How does a small protein grip a surface where greasy side chains lie among positively charged ones? Nonpolar groups gain from being buried, while charges must find partners or stay in water. That is the problem posed by this site of helices and loops on a Tyr recombinase domain-containing protein from Alphaproteobacteria. Our binder is a nanobody, with residues numbered sequentially along each chain rather than by an antibody scheme. However plausible they seem, all structures and binding effects here are computed, not measured.

The target: MREGKAKVLSEQEFTRLLRVISVEQHAERNTAIIMMSFGLGLRVGEISTLIVGDVLNQNNAIRDHFQIRRANSKTNQNREVFLSNPKIQRALRTYLDWRRDHDPVAITQTSPLFRSQKGGAFTPNSLQQMMKRIFRRAGLPESVSSHSGRRSFATKLITGGIDIKSVSVLMGHRNISQTSEYCQSNPDVLRSAVVRAI

The starting nanobody: QVQLAESGGGLVQPGGSLRLSCSASGGIDQFDVIGWYRQAPGKQRELVASITTDEGSDTNYADSVKGRFTISRDNVEKRVYLEMNNLKPEDTAVYYCNALNDEGLYWGQGTQVTVSS

Backbone model:
Amino acid sequence: MREGKAKVLSEQEFTRLLRVISVEQHAERNTAIIMMSFGLGLRVGEISTLIVGDVLNQNNAIRDHFQIRRANSKTNQNREVFLSNPKIQRALRTYLDWRRDHDPVAITQTSPLFRSQKGGAFTPNSLQQMMKRIFRRAGLPESVSSHSGRRSFATKLITGGIDIKSVSVLMGHRNISQTSEYCQSNPDVLRSAVVRAI
Amino acid sequence: QVQLAESGGGLVQPGGSLRLSCSASGGIDQFDVIGWYRQAPGKQRELVASITTDEGSDTNYADSVKGRFTISRDNVEKRVYLEMNNLKPEDTAVYYCNALNDEGLYWGQGTQVTVSS
């Protein structure tokens, strides 16, 4: 028997998830993490390695977009991420403002974007486990996992009529060399498309 | 490496019907979205229809084929089908199965559909 695929969340389930997060500890952080996963289709490993400078410019404004460098053996091909969705921008601003008010030392451009309860960056595994706990607290089935964000992202964009190649680019697929040229040729299309995810 | 295979293309008269089929090495269950694109000579590849594999099994169709074409999947035979009815000469194209999952976007080799007197 093949391993079960992670569940795609309905709009109602996603709304309930956000509502549960909003009234629990680390609400601002966990909301931003969920927005990065479901609203941008980022992998757990990508989310855990983000730094403040990836999303915030030197003038303390949320960037329009940024690149995630690939740790593979190749490549001149970075993953492009668009932060055009106002819901994601608000979630990031709310969290970063919370950190400014509560962190023991000032955040810098190289600070981890998402700090665990212990103060350092999440590992991919610790982030995966934290996400699993909040899914359980939201009453979601055990089939919901850290992979549910990427699946929900892709499914939502496709059902909204976004071109499949644009979805592939936004998911950061590596197996298409033409994907990088697509980003360079169609940034307005990609920027507009990502808003549809959440 | 994932391979998608199409079948069912051919020559048909206007008003006729064809059924295209797509299969994948390793099975179609590995994908989140499976669909059909077509490309006529000198034109860009365009969406025909797609289906998601989630519980909703949402379908999407190009306006030019709505009401005439139906996409479906068969979990027993592990195939995706495109039923094409009331075919018109402007439906003449190479039809490609495609599929998307967490790891990538995959295309078949294509099957020719020709609608001609």

Each candidate makes one substitution in the template, the best design so far, and replaces it only by improving on it.

In the binder's CDR3, Asn101 hydrogen-bonds through its backbone to target His173. Will p.Asn101Lys let the binder engage the target more strongly? No, less strongly, the prediction says. The backbone bond survives, but binder Glu55 loses its salt bridge to target Lys7, and binder Leu100 leaves target Val167. Added positive charge may be unwelcome facing so basic a site.

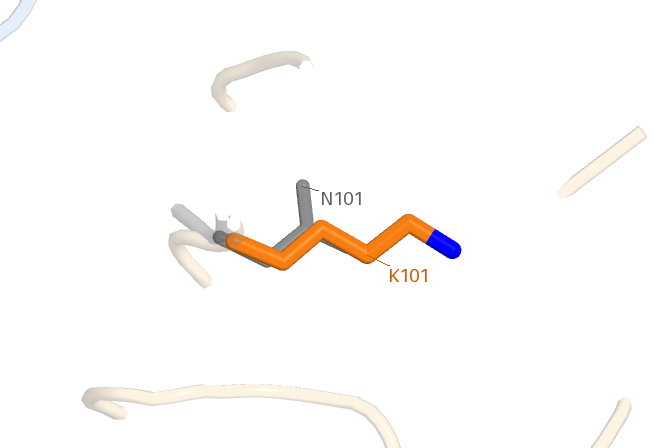
At p.Asn101Lys no target residue is near enough to draw; close-ups show the old side chain in gray, the new in orange and target residues in blue. Each close-up shows one of several predicted models, with close polar atoms joined by dashes; some don't hold up in repeat predictions, and the text doesn't count them.

Binder Gly104 also makes a backbone hydrogen bond to target His173. Is complex formation predicted to be favoured or disfavoured by p.Gly104His? Disfavoured. That bond disappears, and the histidine only grazes target His173 and Arg174. Although binder Glu103 gains a salt bridge to target Arg43, a side chain at 104 probably hinders the close backbone approach that glycine allows.

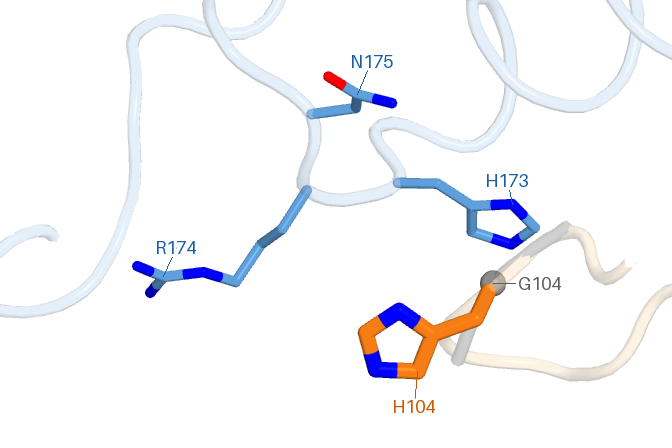
The p.Gly104His substitution with target His173, Arg174 and Asn175.

In CDR2, binder Thr52 rests against target Thr155. Does p.Thr52Gln strengthen the binder's modelled hold? No, binding gets weaker. Glutamine merely brushes target Thr155 and Thr159, while neighbouring contacts are both gained and lost. The short, branched threonine seems to fit this helix better than a long, flexible chain.

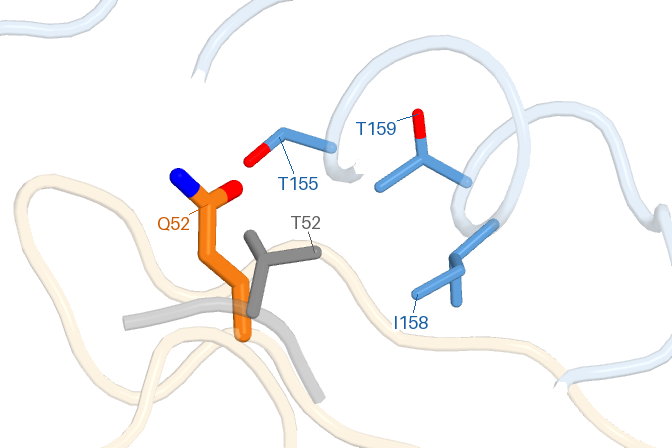
The p.Thr52Gln substitution with target Thr155, Ile158 and Thr159.

Binder Gly26, in CDR1, has no lasting contact with the target. Does p.Gly26Tyr give better predicted affinity than the template has? No, about equal affinity. Tyrosine finds no steady partner either, so its ring presumably has nothing to contribute.

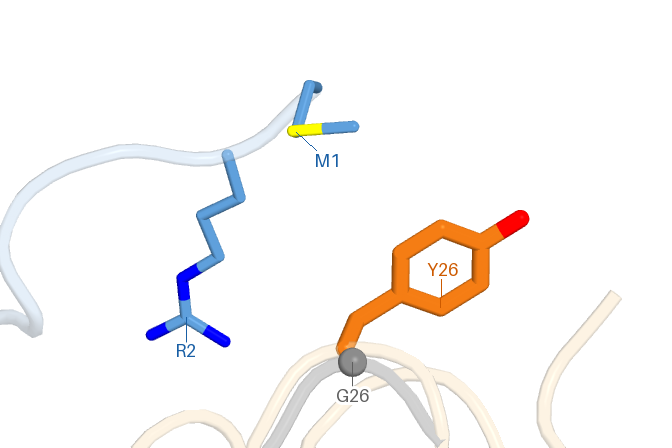
The p.Gly26Tyr substitution with target Met1 and Arg2.

Binder Asp58, in CDR2, lies against target Thr159. Will p.Asp58Gln let the binder engage more strongly in the model? Yes, more strongly, and this candidate becomes the template. Glutamine touches the same threonine, so the contacts alone do not explain the gain. A neutral amide may be cheaper to shield from water than a carboxylate without a salt bridge.

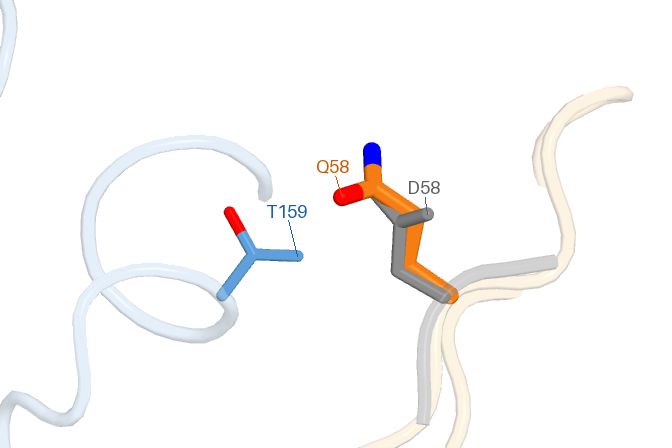
The p.Asp58Gln substitution with target Thr159.

Return to binder Asn101 and its backbone bond to target His173. Is complex formation expected to be favoured or disfavoured by p.Asn101Asp? Neither, and the template stays. The bond persists, and binder Thr53 gains a hydrogen bond to target Arg151. Since the contact at 101 uses the backbone, a similarly sized side chain, even an acidic one, apparently serves as well.

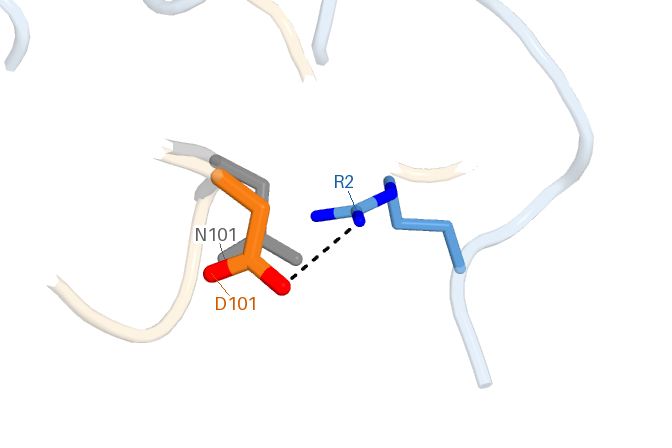
The p.Asn101Asp substitution with target Arg2.

Binder Leu105, in CDR3, sits on target Ile164 and Ser168. Does p.Leu105Asn strengthen the predicted hold? No, binding gets much weaker. Asparagine still meets Ile164 and even hydrogen-bonds to Ser168, but binder Leu100 loses target Val167 and Ser168. A new hydrogen bond seems poor payment for disturbing nonpolar packing on this helix.

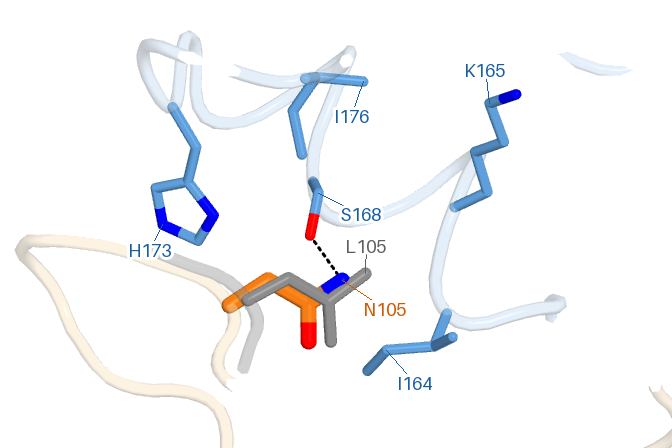
The p.Leu105Asn substitution with target Ile164, Lys165, Ser168, His173 and Ile176.

Binder Gln58 lies against target Thr159. Does p.Gln58Leu give better computed affinity than the template has? No, far poorer affinity. Leucine keeps that contact, and binder Leu100 loses target Val167, which hardly accounts for so large a drop. Taken with the aspartate result, this suggests the position prefers something polar but uncharged.

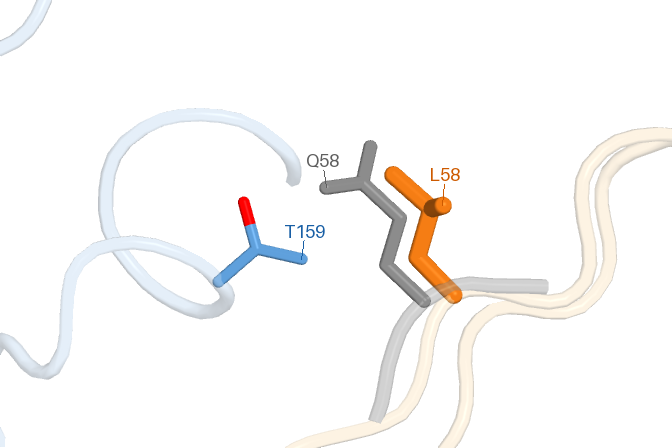
The p.Gln58Leu substitution with target Thr159.

In CDR3, binder Leu100 nestles among target Ile164, Val167, Ser168, Met171 and His173. Will p.Leu100Phe let the binder engage more strongly? No, less strongly, by prediction. The ring keeps those neighbours and reaches target Ala154 and Ile158 too, but binder Asp54 and Gln58 lose target Val8 and Thr159, respectively. The extra bulk may lever CDR2 away.

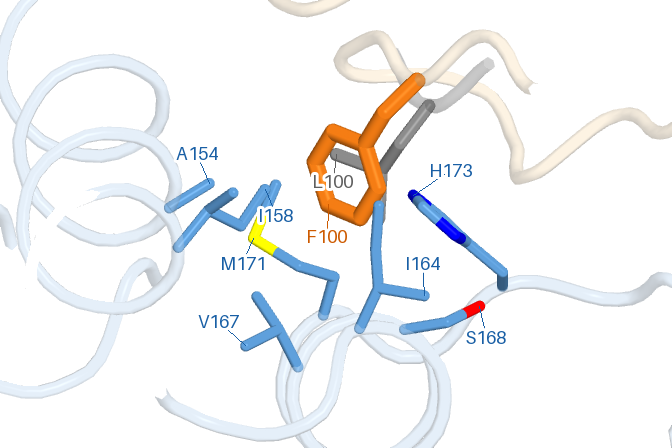
The p.Leu100Phe substitution with target Ala154, Ile158, Ile164, Val167, Ser168, Met171 and His173.

Take the same leucine, in the same largely nonpolar pocket. Is modelled complex formation favoured or disfavoured by p.Leu100Asp? Strongly disfavoured. The binder adopts a different pose, with the aspartate against target His147 and salt-bridged to target Arg43 and Lys74. Burying a charge in the original pocket is probably too costly.

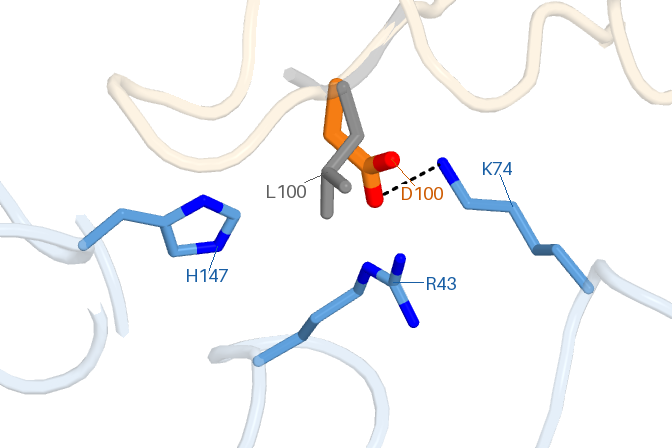
The p.Leu100Asp substitution with target Arg43, Lys74 and His147, the old binder laid onto the new pose.

Binder Gly104 still offers its backbone to target His173. Does p.Gly104Glu strengthen the expected hold? No, binding gets much weaker. Glutamate leans on target Arg174 without forming a salt bridge, and the backbone bond is gone. As with histidine, the likely trouble is having a side chain here at all.

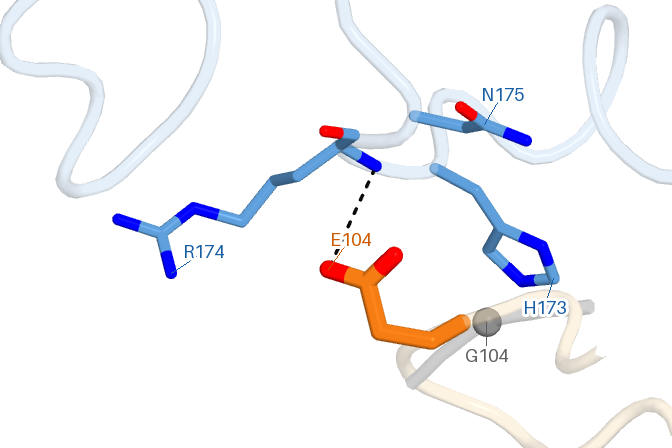
The p.Gly104Glu substitution with target His173, Arg174 and Asn175.

Binder Asp54, in CDR2, touches target Val8. Does p.Asp54Asn give better predicted affinity than the template has? No, about equal affinity, so it is not kept. Asparagine makes the same contact, suggesting that shape matters more than charge here.

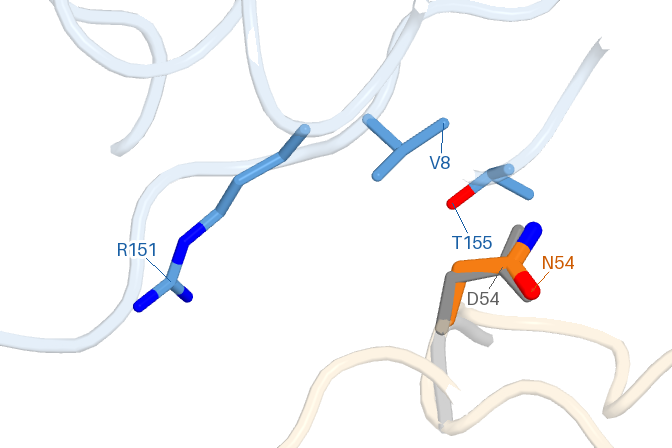
The p.Asp54Asn substitution with target Val8, Arg151 and Thr155.

Consider binder Gly104 and its bond to target His173 now that the template carries Gln58. Will p.Gly104His let this binder engage more strongly? No, the prediction is again for weaker engagement. Histidine scarcely reaches His173 and the backbone bond is lost, though binder Tyr37 gains a hydrogen bond to target Asp163. The apparent need for glycine holds in both backgrounds.

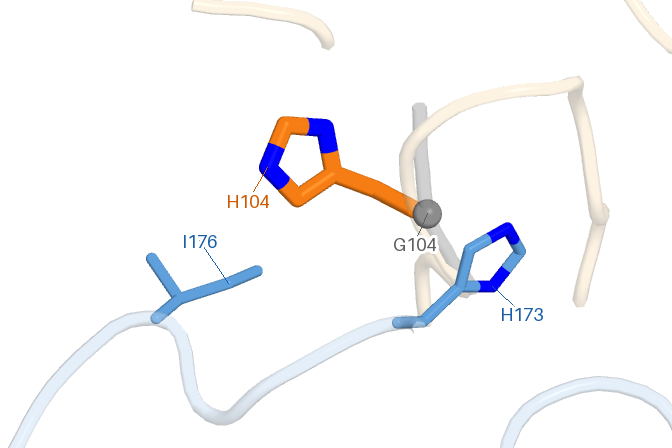
The p.Gly104His substitution with target His173 and Ile176.

In CDR1, binder Val33 contacts target Ile158 and Ile164. Is complex formation computed to be favoured or disfavoured by p.Val33Ile? Favoured, and Ile33 joins Gln58 in the template. Isoleucine keeps both contacts and extends to target Ala154, while binder Asp32 gains a salt bridge to target Lys5 and binder Thr53 a hydrogen bond to target Arg151. One added carbon probably fills spare room in the nonpolar patch.

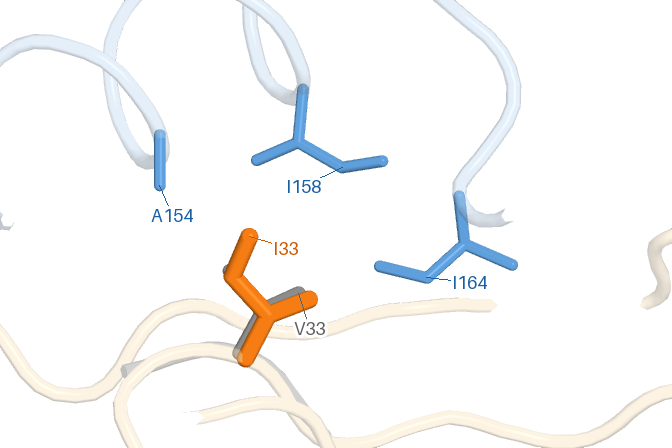
The p.Val33Ile substitution with target Ala154, Ile158 and Ile164.

Binder Asp32 now forms salt bridges with target Lys5 and Arg151. Does p.Asp32Tyr strengthen the modelled hold? No, binding stays roughly where it was, and aspartate remains. Tyrosine gives up the bridges and spreads over target Arg151, Ala154 and Met171, while binder Ile33 loses target Ala154 and Ile164. The new packing seems to just offset the losses.

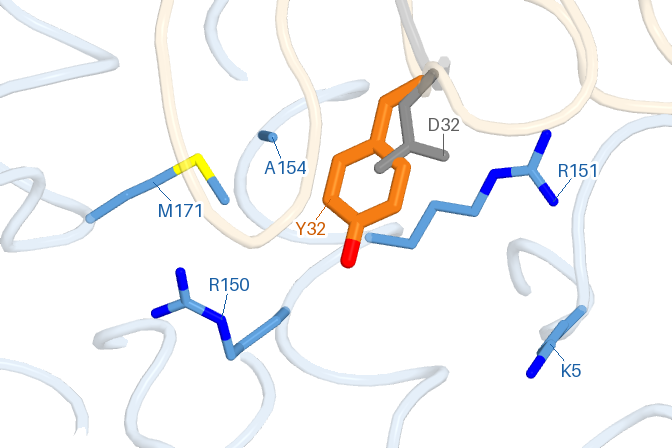
The p.Asp32Tyr substitution with target Lys5, Arg150, Arg151, Ala154 and Met171.

Next door, binder Phe31 hydrogen-bonds through its backbone to target Lys5. Does p.Phe31Gln give better predicted affinity than the template has? Yes, better affinity, making this the new template. Glutamine hardly touches Lys5, and binder Thr53 gains a backbone bond to target Arg151, but binder Tyr37 and Leu105 each lose a contact. This exchange offers no clear explanation; perhaps a polar residue suits these charged surroundings better than an idle aromatic ring.

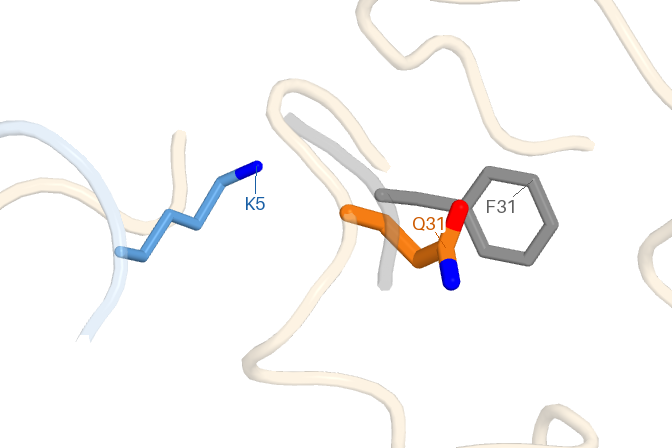
The p.Phe31Gln substitution with target Lys5.

Binder Gln31 has only that glancing contact with target Lys5. Will p.Gln31Arg let the binder engage more strongly in the model? No, far less strongly. The pose shifts, and arginine lies against target Gly4, Ala6 and His147 and close to the like-charged target Arg2. Binder Asp32 loses its salt bridges. Repulsion and crowding probably outweigh the new contacts.

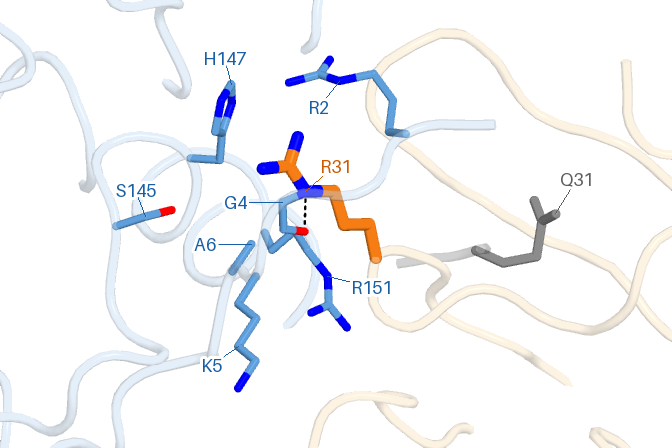
The p.Gln31Arg substitution with target Arg2, Gly4, Lys5, Ala6, His147 and Arg151, the old binder laid onto the new pose.

Binder Leu100 still sits among target Ile164, Val167, Ser168, Met171 and His173. Is complex formation predicted to be favoured or disfavoured by p.Leu100Thr? Strongly disfavoured. No reliable pose emerges, so we cannot assign new contacts. Threonine is plausibly too short and polar for a pocket where phenylalanine seemed too large and aspartate too charged.

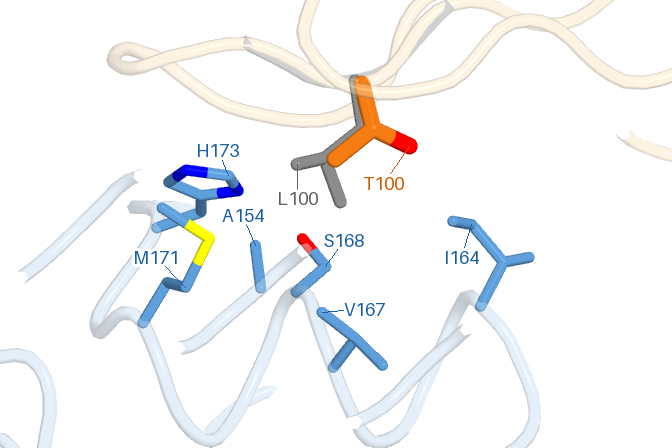
The p.Leu100Thr variant laid onto the earlier pose, with target Ala154, Ile164, Val167, Ser168, Met171 and His173.

The best design therefore carries p.Phe31Gln, p.Val33Ile and p.Asp58Gln. It is predicted to bind far better than the starting nanobody, through a confidently modelled interface.

Its sequence: QVQLAESGGGLVQPGGSLRLSCSASGGIDQQDIIGWYRQAPGKQRELVASITTDEGSQTNYADSVKGRFTISRDNVEKRVYLEMNNLKPEDTAVYYCNALNDEGLYWGQGTQVTVSS

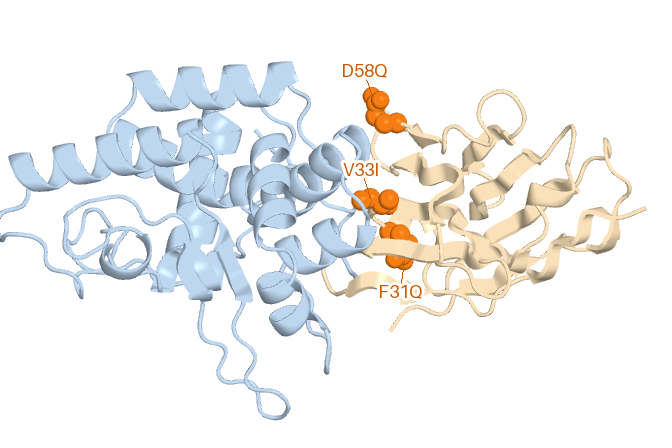
The whole final complex, with the target pale blue, the binder pale orange and the side chains that differ from the start as orange spheres.

So what does this target want? The predictions favour a closely fitted aliphatic core: binder Ile33 on target Ala154, Ile158 and Ile164, Leu100 in the pocket by target Val167 and Met171, and Leu105 on target Ile164 and Ser168. They favour glycine at binder position 104, preserving a backbone bond to target His173, with asparagine or aspartate at 101. Acidic residues meet the basic rim: binder Asp102, never varied, pairs with target Arg43 and Arg150, and Asp32 with target Lys5 and Arg151, although tyrosine does about as well at 32. At the edges, the binder does best with compact Thr52 and neutral, polar glutamines at 31 and 58.

The predictions argue against positive charge at binder positions 31 and 101, a side chain at 104, a polar replacement at 100 or 105, extra bulk at 100, and leucine at 58. A new contact helps little if it disturbs those already holding the complex together.